The target is a bacterial MobA-like NTP transferase domain-containing protein.

Target sequence: MTDGPIVIVLAAGRGTRFRTSGGDGSKLQADLHGKPVLDHVLAAVERSGLKHHVVRSADSDGMADSIAAGVRATATASGWLILPGDLPLIGEMSLHRVAKALAEQPVVVPTFEGNRGHPVGFARECFDALAALSGEAGAASVVQRYREQGRALLLPLDDPGILTDIDTLDDLQRVRDLLAVAR

Starting minibinder sequence: MSFRERLEKEIRKEFKKYKKSGIEPRERNRRVLLKLGKDYISFTEEEKEEFRELFRKIREEFR

Folding the sequences together gives this model.
């Protein structure tokens, strides 16, 4: 066993809303200040010190399928952080906070200003439920089941990056413009 | 108070929040930028320039 949960980076999506909004090519490969959106996510995961597994578009058809595939590919892990590949501003401390909180509750959902974000954390006991997921929906049913049992933690974080996903060309341009302020 | 005065106060407040947190400056700066810049696209060009100047100035002070 590693010393923490493994991060499952979801990179299998088609980016339909990005292309419909006028985006050119794959949203995860779109340039953001000199490197692809996905590479910003992977860099944050690396800085967190957590191990990771990337689920690419060739591996599955839907979000739940991608989660299940990633969890099955990492079946010996002590837990999982499910992280979409389109959150280029996710903070490494936020990843660590979710991972640490799995010692308290088997499902951890981070929030920023009352809004649920990513990554969602799952302890080892969630393996069977996650591995059985299929279809387009994510792990929301597993989260809801644990919430109903009082066994899901809503973890307030102070990182807007847990909500800042890239879905459209406008999203990408907004993030580009704002990051240029920092130069 | 003026836009510049309000903005400066908000930026300093957010940076001060992290003073004892142990957060890396890069991540602190990103969080402040994202939080206070969420309406940046709606700023006038003058307001955008003031935001850029103040953010950079205060970031250097908290280095």
């Amino acid at each position: 066993m590693t010393d923490g949960p493994i991060v499952i980076v979801l990179a299998a999506g088609r980016g339909t809303r990005f292309r419909t909004s006028g985006g050119d090519g794959s949203k995860l490969q779109a340039d953001l200040h000199g490197k692809p959106v996905l590479d910003h996510v992977l860099a944050a995961v690396e800085r967190s010190g957590l191990k990771h597994h990337v689920v690419r578009s060739a591996d599955s058809d839907g979000m739940a399928d991608s989660i299940a595939a990633g969890v099955r590919a990492t079946a010996t892990a002590s837990g999982w952080l499910i992280l979409p590949g389109d959150l280029p501003l996710i903070g490494e401390m936020s990843l660590h906070r979710v991972a640490k909180a799995l010692a308290e509750q088997p499902v951890v959902v981070p929030t920023f200003e009352g809004n649920r974000g990513h990554p969602v954390g799952f302890a080892r006991e969630c393996f069977d439920a996650l591995a059985a997921l299929s279809g387009e929906a994510g792990a929301a049913s597993v989260v809801q089941r644990y919430r109903e049992q009082g066994r899901a933690l809503l973890l307030p974080l102070d990182d807007p990056g847990i909500l800042t996903d890239i879905d459209t060309l406008d999203d990408l341009q907004r993030v580009r413009d704002l990051l240029a302020v920092a130069r | 108070m003026s836009f510049r005065e309000r903005l400066e106060k908000e930026i300093r407040k957010e940076f001060k929040k992290y003073k004892k947190s142990g957060i890396e400056p890069r991540e602190r700066n990103r969080r402040v930028l994202l939080k206070l810049g969420k309406d940046y696209i709606s700023f006038t060009e003058e307001e955008k320039e003031e935001f850029r100047e103040l953010f950079r100035k205060i970031r250097e002070e908290f280095r």

All structures and binding effects here are predicted by computation, with no experimental measurements behind them.

## Mutant 1: position 24

Problem: Each mutant is built on the best design so far, called the reference, initially the starting binder. Its loop residue Glu24 has no steady target contact. What does proline in place of Glu24 do?

Solution: The substitution is expected to enhance affinity and is carried forward. Pro24 packs against target Met93, and binder Arg31 and Lys35 gain salt bridges to target Asp159 and Asp158, respectively. Proline probably stiffens the loop while offering the methionine a nonpolar surface.

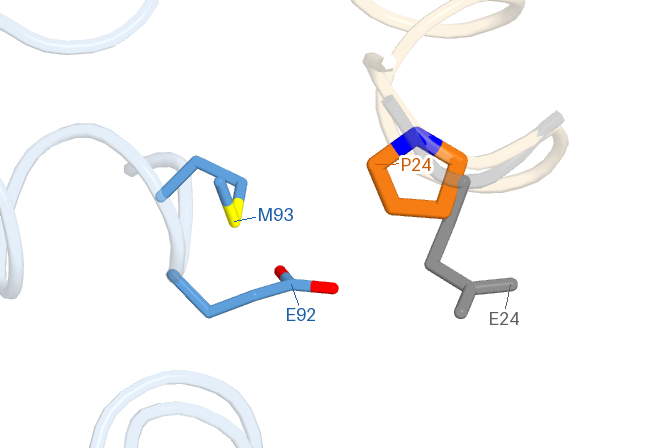
Proline in place of Glu24 near target Glu92 and Met93, with the old side chain gray, the new one orange and target residues blue. The close-ups each come from a single predicted structure, whose polar contacts are dashed; the text goes by what most predictions agree on, which may be fewer bonds.

## Mutant 2: positions 45 and 46

Problem: Binder Glu45 and Glu46, in helix 3, make no lasting contact with the target. What follows from proline in place of Glu45 and lysine in place of Glu46?

Solution: Predicted affinity stays about the same, and the reference stands. Neither new residue engages the target, which may explain the tolerance.

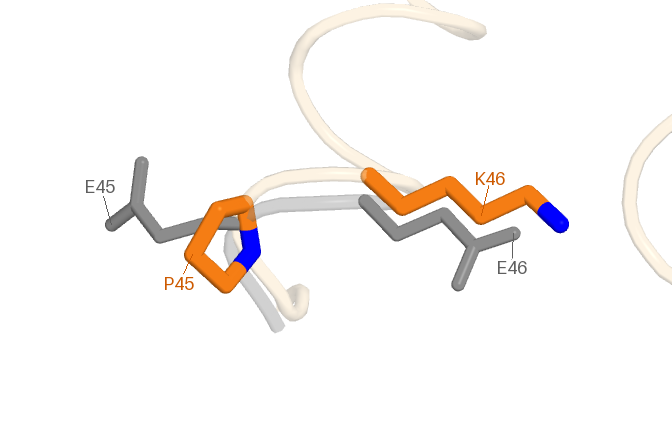
Proline in place of Glu45 and lysine in place of Glu46, with no target residue close enough to draw.

## Mutant 3: position 56

Problem: Arg56, in the binder's helix 3, hydrogen-bonds to the backbone of target Val181. How does histidine in place of Arg56 fare?

Solution: No clear change in affinity is expected, so arginine stays. His56 keeps the hydrogen bond and rests against target Ala182, apparently an adequate exchange in this design.

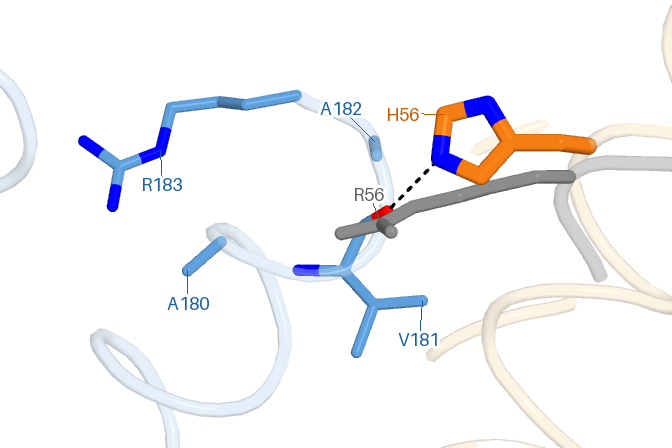
Histidine in place of Arg56, beside target Ala180 through Arg183.

## Mutant 4: position 25

Problem: Binder Pro25, at the start of helix 2, has no steady target partner. Does glutamate in place of Pro25 matter?

Solution: Affinity is predicted to hold level, and the substitution is not kept. Glu25 also stays clear of the target, while gains and losses elsewhere seem to cancel.

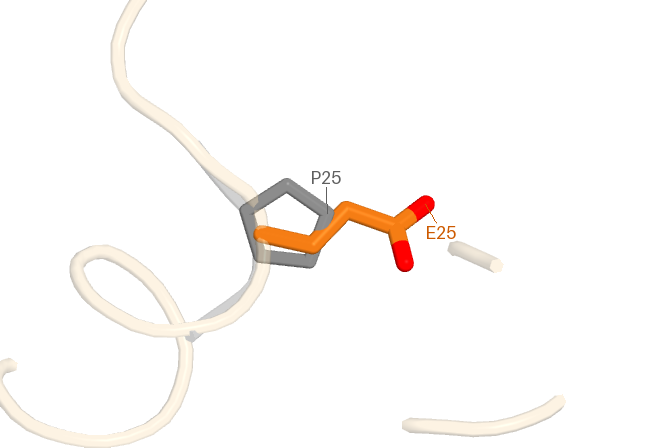
Glutamate in place of Pro25, with no target residue within drawing range.

## Mutant 5: position 27

Problem: In helix 2, binder Glu27 packs against target Gly91 and Met93 and hydrogen-bonds to the Met93 backbone, but lies near the like charges of target Glu92 and Asp159. What about aspartate in place of Glu27?

Solution: Expected affinity is essentially unchanged, and the reference remains. The shorter Asp27 gives up the packing and hydrogen bond and moves clear of Glu92, though not Asp159. Reduced repulsion may offset the lost contacts.

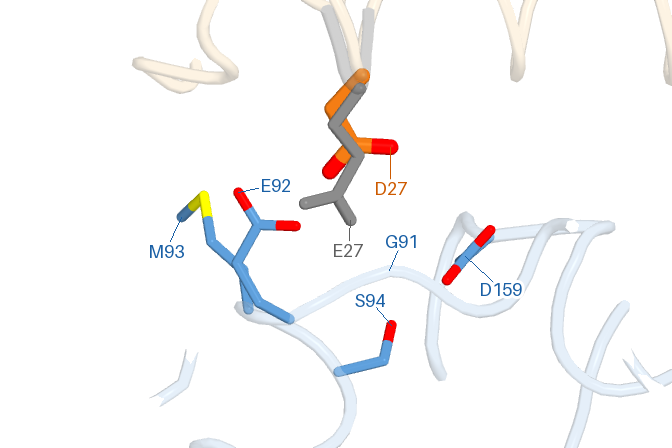
Aspartate in place of Glu27, near target Gly91, Glu92, Met93 and Asp159.

## Mutant 6: positions 27, 40 and 59

Problem: Binder Glu27 lies against target Gly91 and Met93, Tyr40 in helix 2 against target Leu178 and Val181, and Arg59 in helix 3 hydrogen-bonds to the target's Ala182 backbone. What happens with glutamine in place of Glu27, phenylalanine in place of Tyr40 and glutamate in place of Arg59?

Solution: The combination is expected to reduce affinity greatly and is dropped. No reliable binding arrangement emerges, so new contacts cannot be described. Glutamate could not donate arginine's hydrogen bond, but no single substitution can be blamed.

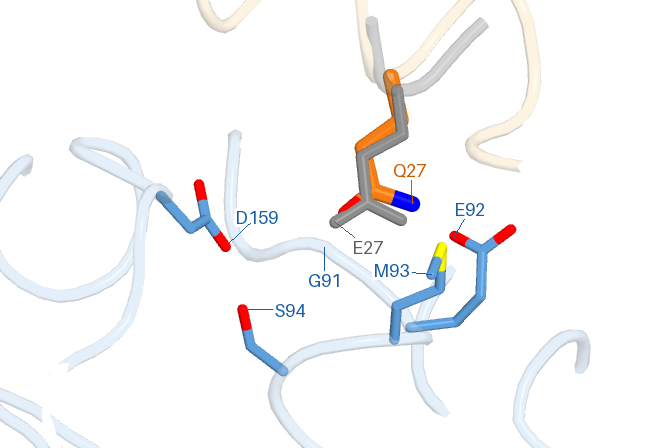
Glutamine in place of Glu27, near target Gly91, Glu92, Met93 and Asp159.

## Mutant 7: position 31

Problem: Arg31, in the binder's helix 2, lies along target Asp158, Asp159 and Pro160, hydrogen-bonding to the Asp158 backbone and pairing with Asp159. What is the effect of asparagine in place of Arg31?

Solution: This is expected to reduce affinity, so Arg31 stays. Asn31 retains only the packing against Pro160. It probably lacks the reach and positive charge that suit this acidic loop.

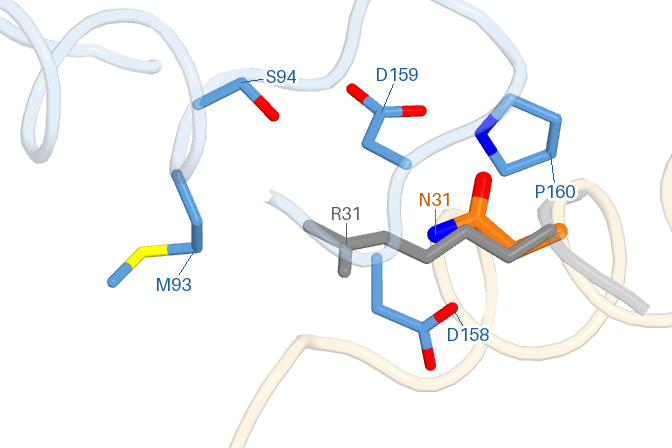
Asparagine in place of Arg31, by target Asp158, Asp159 and Pro160.

## Mutant 8: position 33

Problem: Binder Leu33, in helix 2, nestles against target Leu178 and Val181. How does phenylalanine in place of Leu33 compare?

Solution: A large reduction in affinity is expected, and leucine remains. Phe33 additionally reaches target Asp177, but the binder shifts, and its Lys17 and Tyr18 lose a salt bridge and a backbone hydrogen bond with target Asp158. The ring seems too bulky for the original fit.

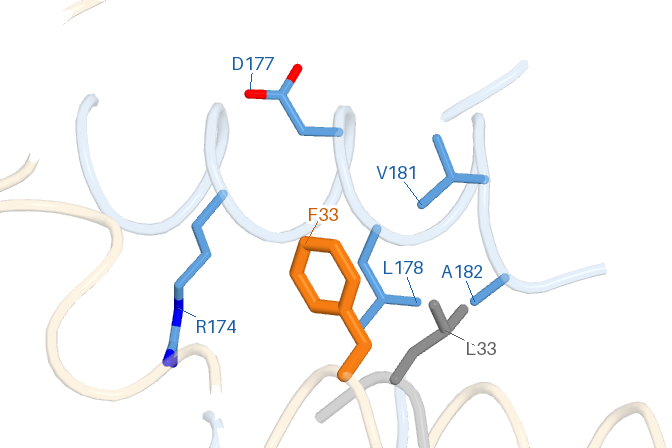
Phenylalanine in place of Leu33, among target Asp177, Leu178, Val181 and Ala182.

## Mutant 9: positions 21 and 36

Problem: Neither Ser21 in the binder's helix 1 nor Leu36 in helix 2 steadily touches the target. What comes of glutamate in place of Ser21 and methionine in place of Leu36?

Solution: The pair is expected to enhance affinity, making this mutant the reference. Neither new residue engages the target. Binder Leu33 gains packing with target Leu179 and binder Lys35 with target Pro160, but Arg31 loses its salt bridge, so the contacts offer no clear explanation.

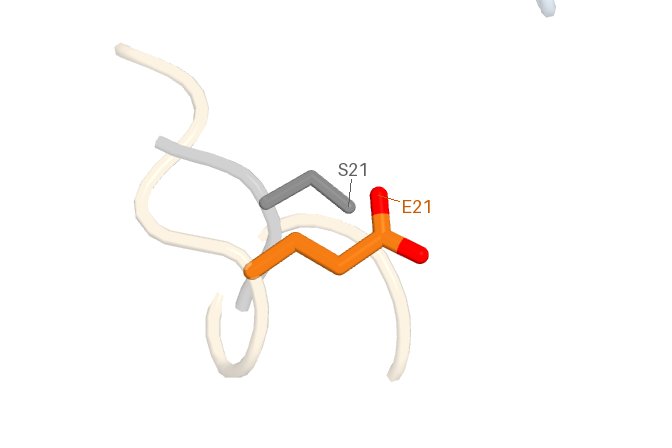
Glutamate in place of Ser21, with no target residue near enough to show.

## Mutant 10: position 34

Problem: Binder Leu34, in helix 2, packs against target Leu89 and Pro160. What does asparagine in place of Leu34 bring?

Solution: Predicted affinity falls sharply, and the substitution is discarded. Asn34 still touches both residues and adds a hydrogen bond to the Leu89 backbone. That bond probably cannot repay the cost of stripping water from an amide in a nonpolar site.

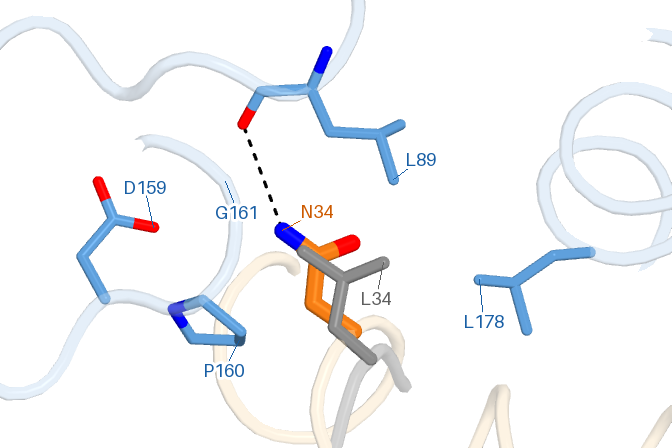
Asparagine in place of Leu34, near target Leu89, Pro160 and Leu178.

## Mutant 11: positions 27, 41 and 52

Problem: Binder Glu27 touches target Gly91 and Met93, Ile41 in helix 2 only grazes target Arg174 and Asp177, and Arg52 in helix 3 rests on target Val181. What results from aspartate in place of Glu27, leucine in place of Ile41 and lysine in place of Arg52?

Solution: Together they are expected to enhance affinity, and all three enter the reference. Leu41 packs against target Asp170, Gln173 and Arg174, Lys52 keeps the Val181 contact, and Asp27 withdraws from Gly91, Glu92 and Met93. Leucine's shape may fit the target helix better, although its contribution is not isolated.

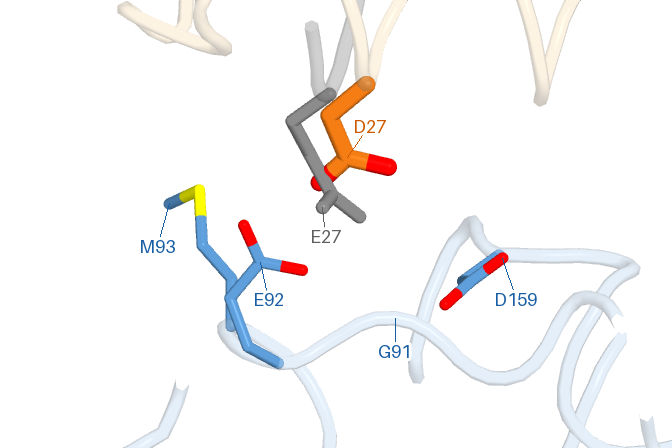
Aspartate in place of Glu27, beside target Gly91, Glu92, Met93 and Asp159.

## Mutant 12: position 56

Problem: Binder Arg56 still hydrogen-bonds to the backbone of target Val181. How does histidine in place of Arg56 fare in the present reference?

Solution: Here it is expected to reduce affinity and is rejected. His56 makes the same contacts as in mutant 3, but binder Leu41 loses touch with target Asp170. The effect apparently depends on the surrounding design, and the local contacts do not explain the difference.

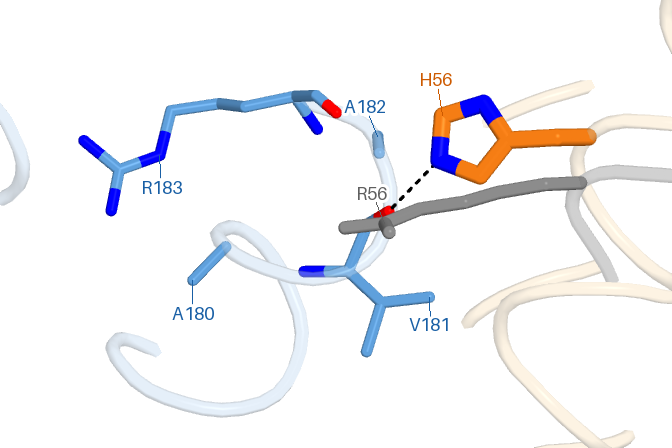
Histidine in place of Arg56, next to target Val181, Ala182 and Arg183.

## Mutant 13: position 44

Problem: Binder Thr44, in the loop before helix 3, has no steady target contact. What does proline in place of Thr44 do?

Solution: It is expected to reduce affinity substantially, so threonine stays. Pro44 does not engage the target either, yet binder Leu34, Tyr40 and Leu41 lose contact with target Thr164, Asp177 and Asp170, respectively. Proline may distort the loop or remove a helix cap, disturbing how helix 2 sits.

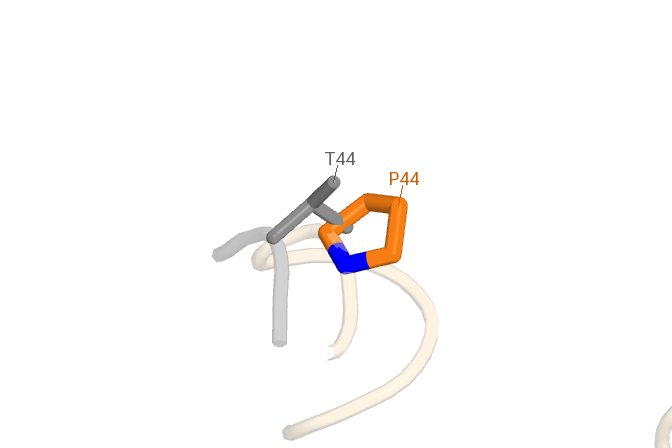
Proline in place of Thr44, too far from the target for any of its residues to appear.

## Mutant 14: positions 29, 31 and 56

Problem: Binder Asn29, in helix 2, has no steady target partner, while Arg31 holds the target's Asp158 to Pro160 loop and Arg56 its Val181 backbone. What about valine in place of Asn29, asparagine in place of Arg31 and histidine in place of Arg56?

Solution: Expected affinity drops steeply, and none is kept. Val29 brushes target Ala182, Asn31 holds only Pro160, and His56 keeps its hydrogen bond and touches Ala182. Both arginine substitutions have been unfavorable alone, and valine, a poor helix former, may add to the cost.

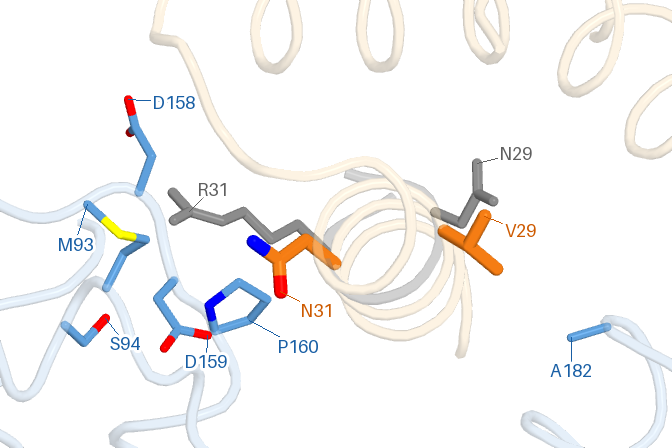
Asparagine in place of Arg31 and valine in place of Asn29, with target Asp158, Asp159, Pro160 and Ala182.

## Mutant 15: position 17

Problem: Lys17, in the binder's helix 1, forms a salt bridge with target Asp158. What is the effect of leucine in place of Lys17?

Solution: Affinity is expected to remain much the same, and the reference is retained. Leu17 has no steady target contact. The bridge seems dispensable, perhaps because binder Tyr18, Arg31 and Lys35 also engage Asp158.

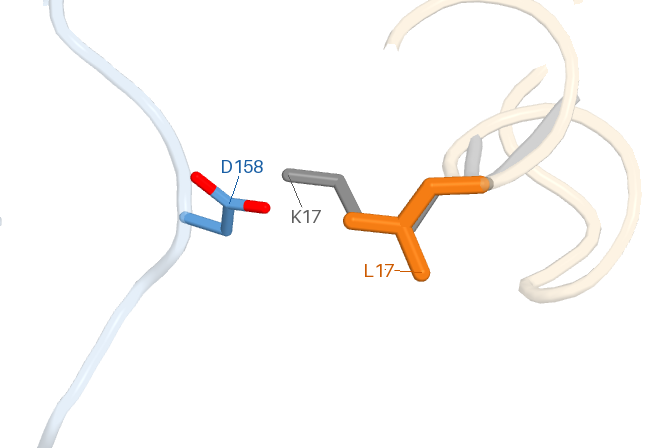
Leucine in place of Lys17, near target Asp158.

## Mutant 16: positions 30 and 31

Problem: In helix 2, binder Arg30 packs against target Leu89, hydrogen-bonds to its backbone and pairs with target Asp159, while Arg31 lies along the same acidic loop. What follows from proline in place of Arg30 and asparagine in place of Arg31?

Solution: The pair is expected to reduce affinity severely and is set aside. Pro30 only skims target Leu89 and Leu179, and Asn31 touches just Pro160. Both arginines' polar contacts disappear, and proline probably disrupts the helix as well.

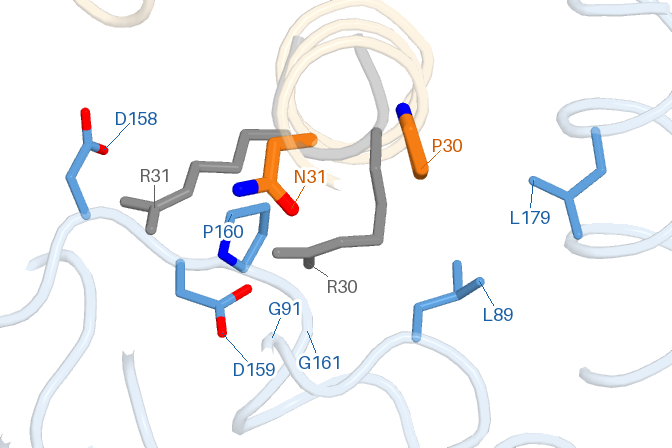
Proline in place of Arg30 and asparagine in place of Arg31, near target Leu89, Asp158, Asp159 and Pro160.

## Mutant 17: positions 31 and 56

Problem: Binder Arg31 and Arg56 hydrogen-bond to the backbones of target Asp158 and Val181, respectively. What happens with asparagine in place of Arg31 and histidine in place of Arg56, leaving Asn29 intact?

Solution: Lower affinity is predicted, so both arginines stay. Asn31 and His56 make the same contacts as in mutant 14, and binder Arg30 loses its bridge to target Asp159. The decline is smaller than in that mutant, suggesting that Val29 carries a cost in this combination.

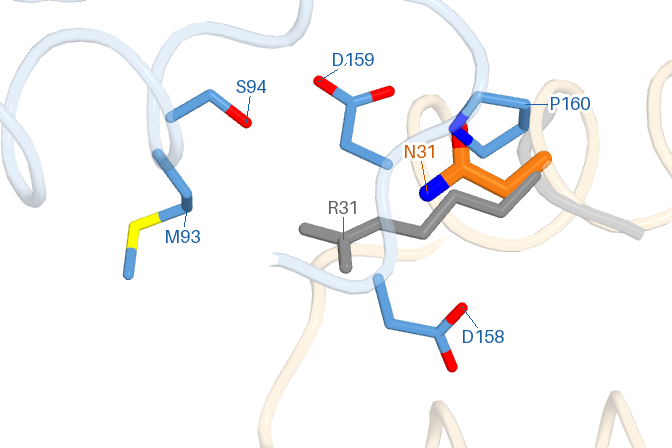
Asparagine in place of Arg31, alongside target Asp158, Asp159 and Pro160.

## Mutant 18: position 56

Problem: Binder Arg56 reaches the backbone of Val181, near the end of the target chain. How does asparagine in place of Arg56 compare?

Solution: The substitution is expected to reduce affinity and is not adopted. Asn56 hydrogen-bonds to the backbones of target Val181 and Arg183, but binder Arg59 loses its bond to target Ala182, and binder Leu41 leaves target Asp170. As with histidine in this reference, a shorter side chain may subtly alter how the binder sits.

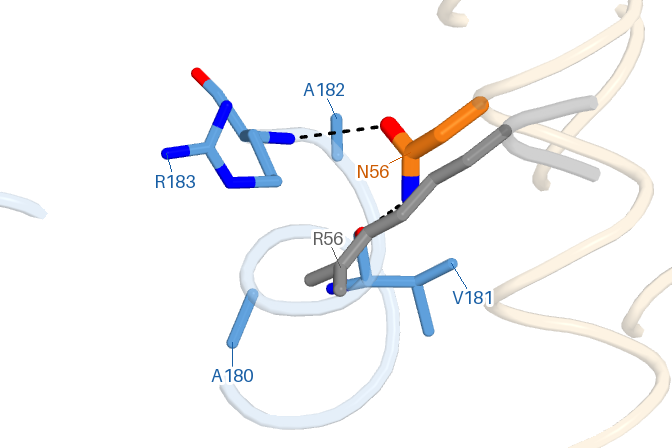
Asparagine in place of Arg56, beside target Ala180 through Arg183.

## What the predictions favor

The best design overall is mutant 11, with far higher expected affinity than the starting binder and a confidently modelled interface. It carries the substitutions Glu21, Pro24, Asp27, Met36, Leu41 and Lys52.

Final sequence: MSFRERLEKEIRKEFKKYKKEGIPPRDRNRRVLLKMGKDYLSFTEEEKEEFKELFRKIREEFR

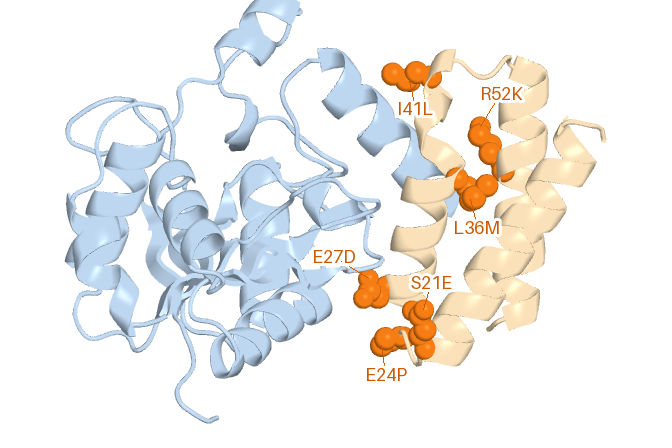
The final complex, with the target pale blue, the binder pale orange and side chains that differ from the start as orange spheres.

Helix 2 of the binder carries much of the interface. The predictions favor long, positively charged side chains at binder positions 30 and 31, facing the target's Asp158 and Asp159, whereas the salt bridge from position 17 appears optional. They favor leucine at binder position 33, against target Leu178 and Val181, and at 34, against target Leu89 and Pro160. Proline suits binder position 24, beside target Met93, and leucine at 41 belongs to a favorable combination.

Binder Tyr40, Phe51 and Phe55 also cover target Val181, though none is tested alone. Arginines at binder positions 56 and 59 hydrogen-bond to the backbone at the target's end, and arginine is the safest choice tried at 56.

The predictions argue against a bulky ring at binder position 33, a polar amide at 34, a short neutral side chain at 31, and proline at 44 or, probably, 30. An added contact does not guarantee higher predicted affinity, and a residue that never touches the target can still matter.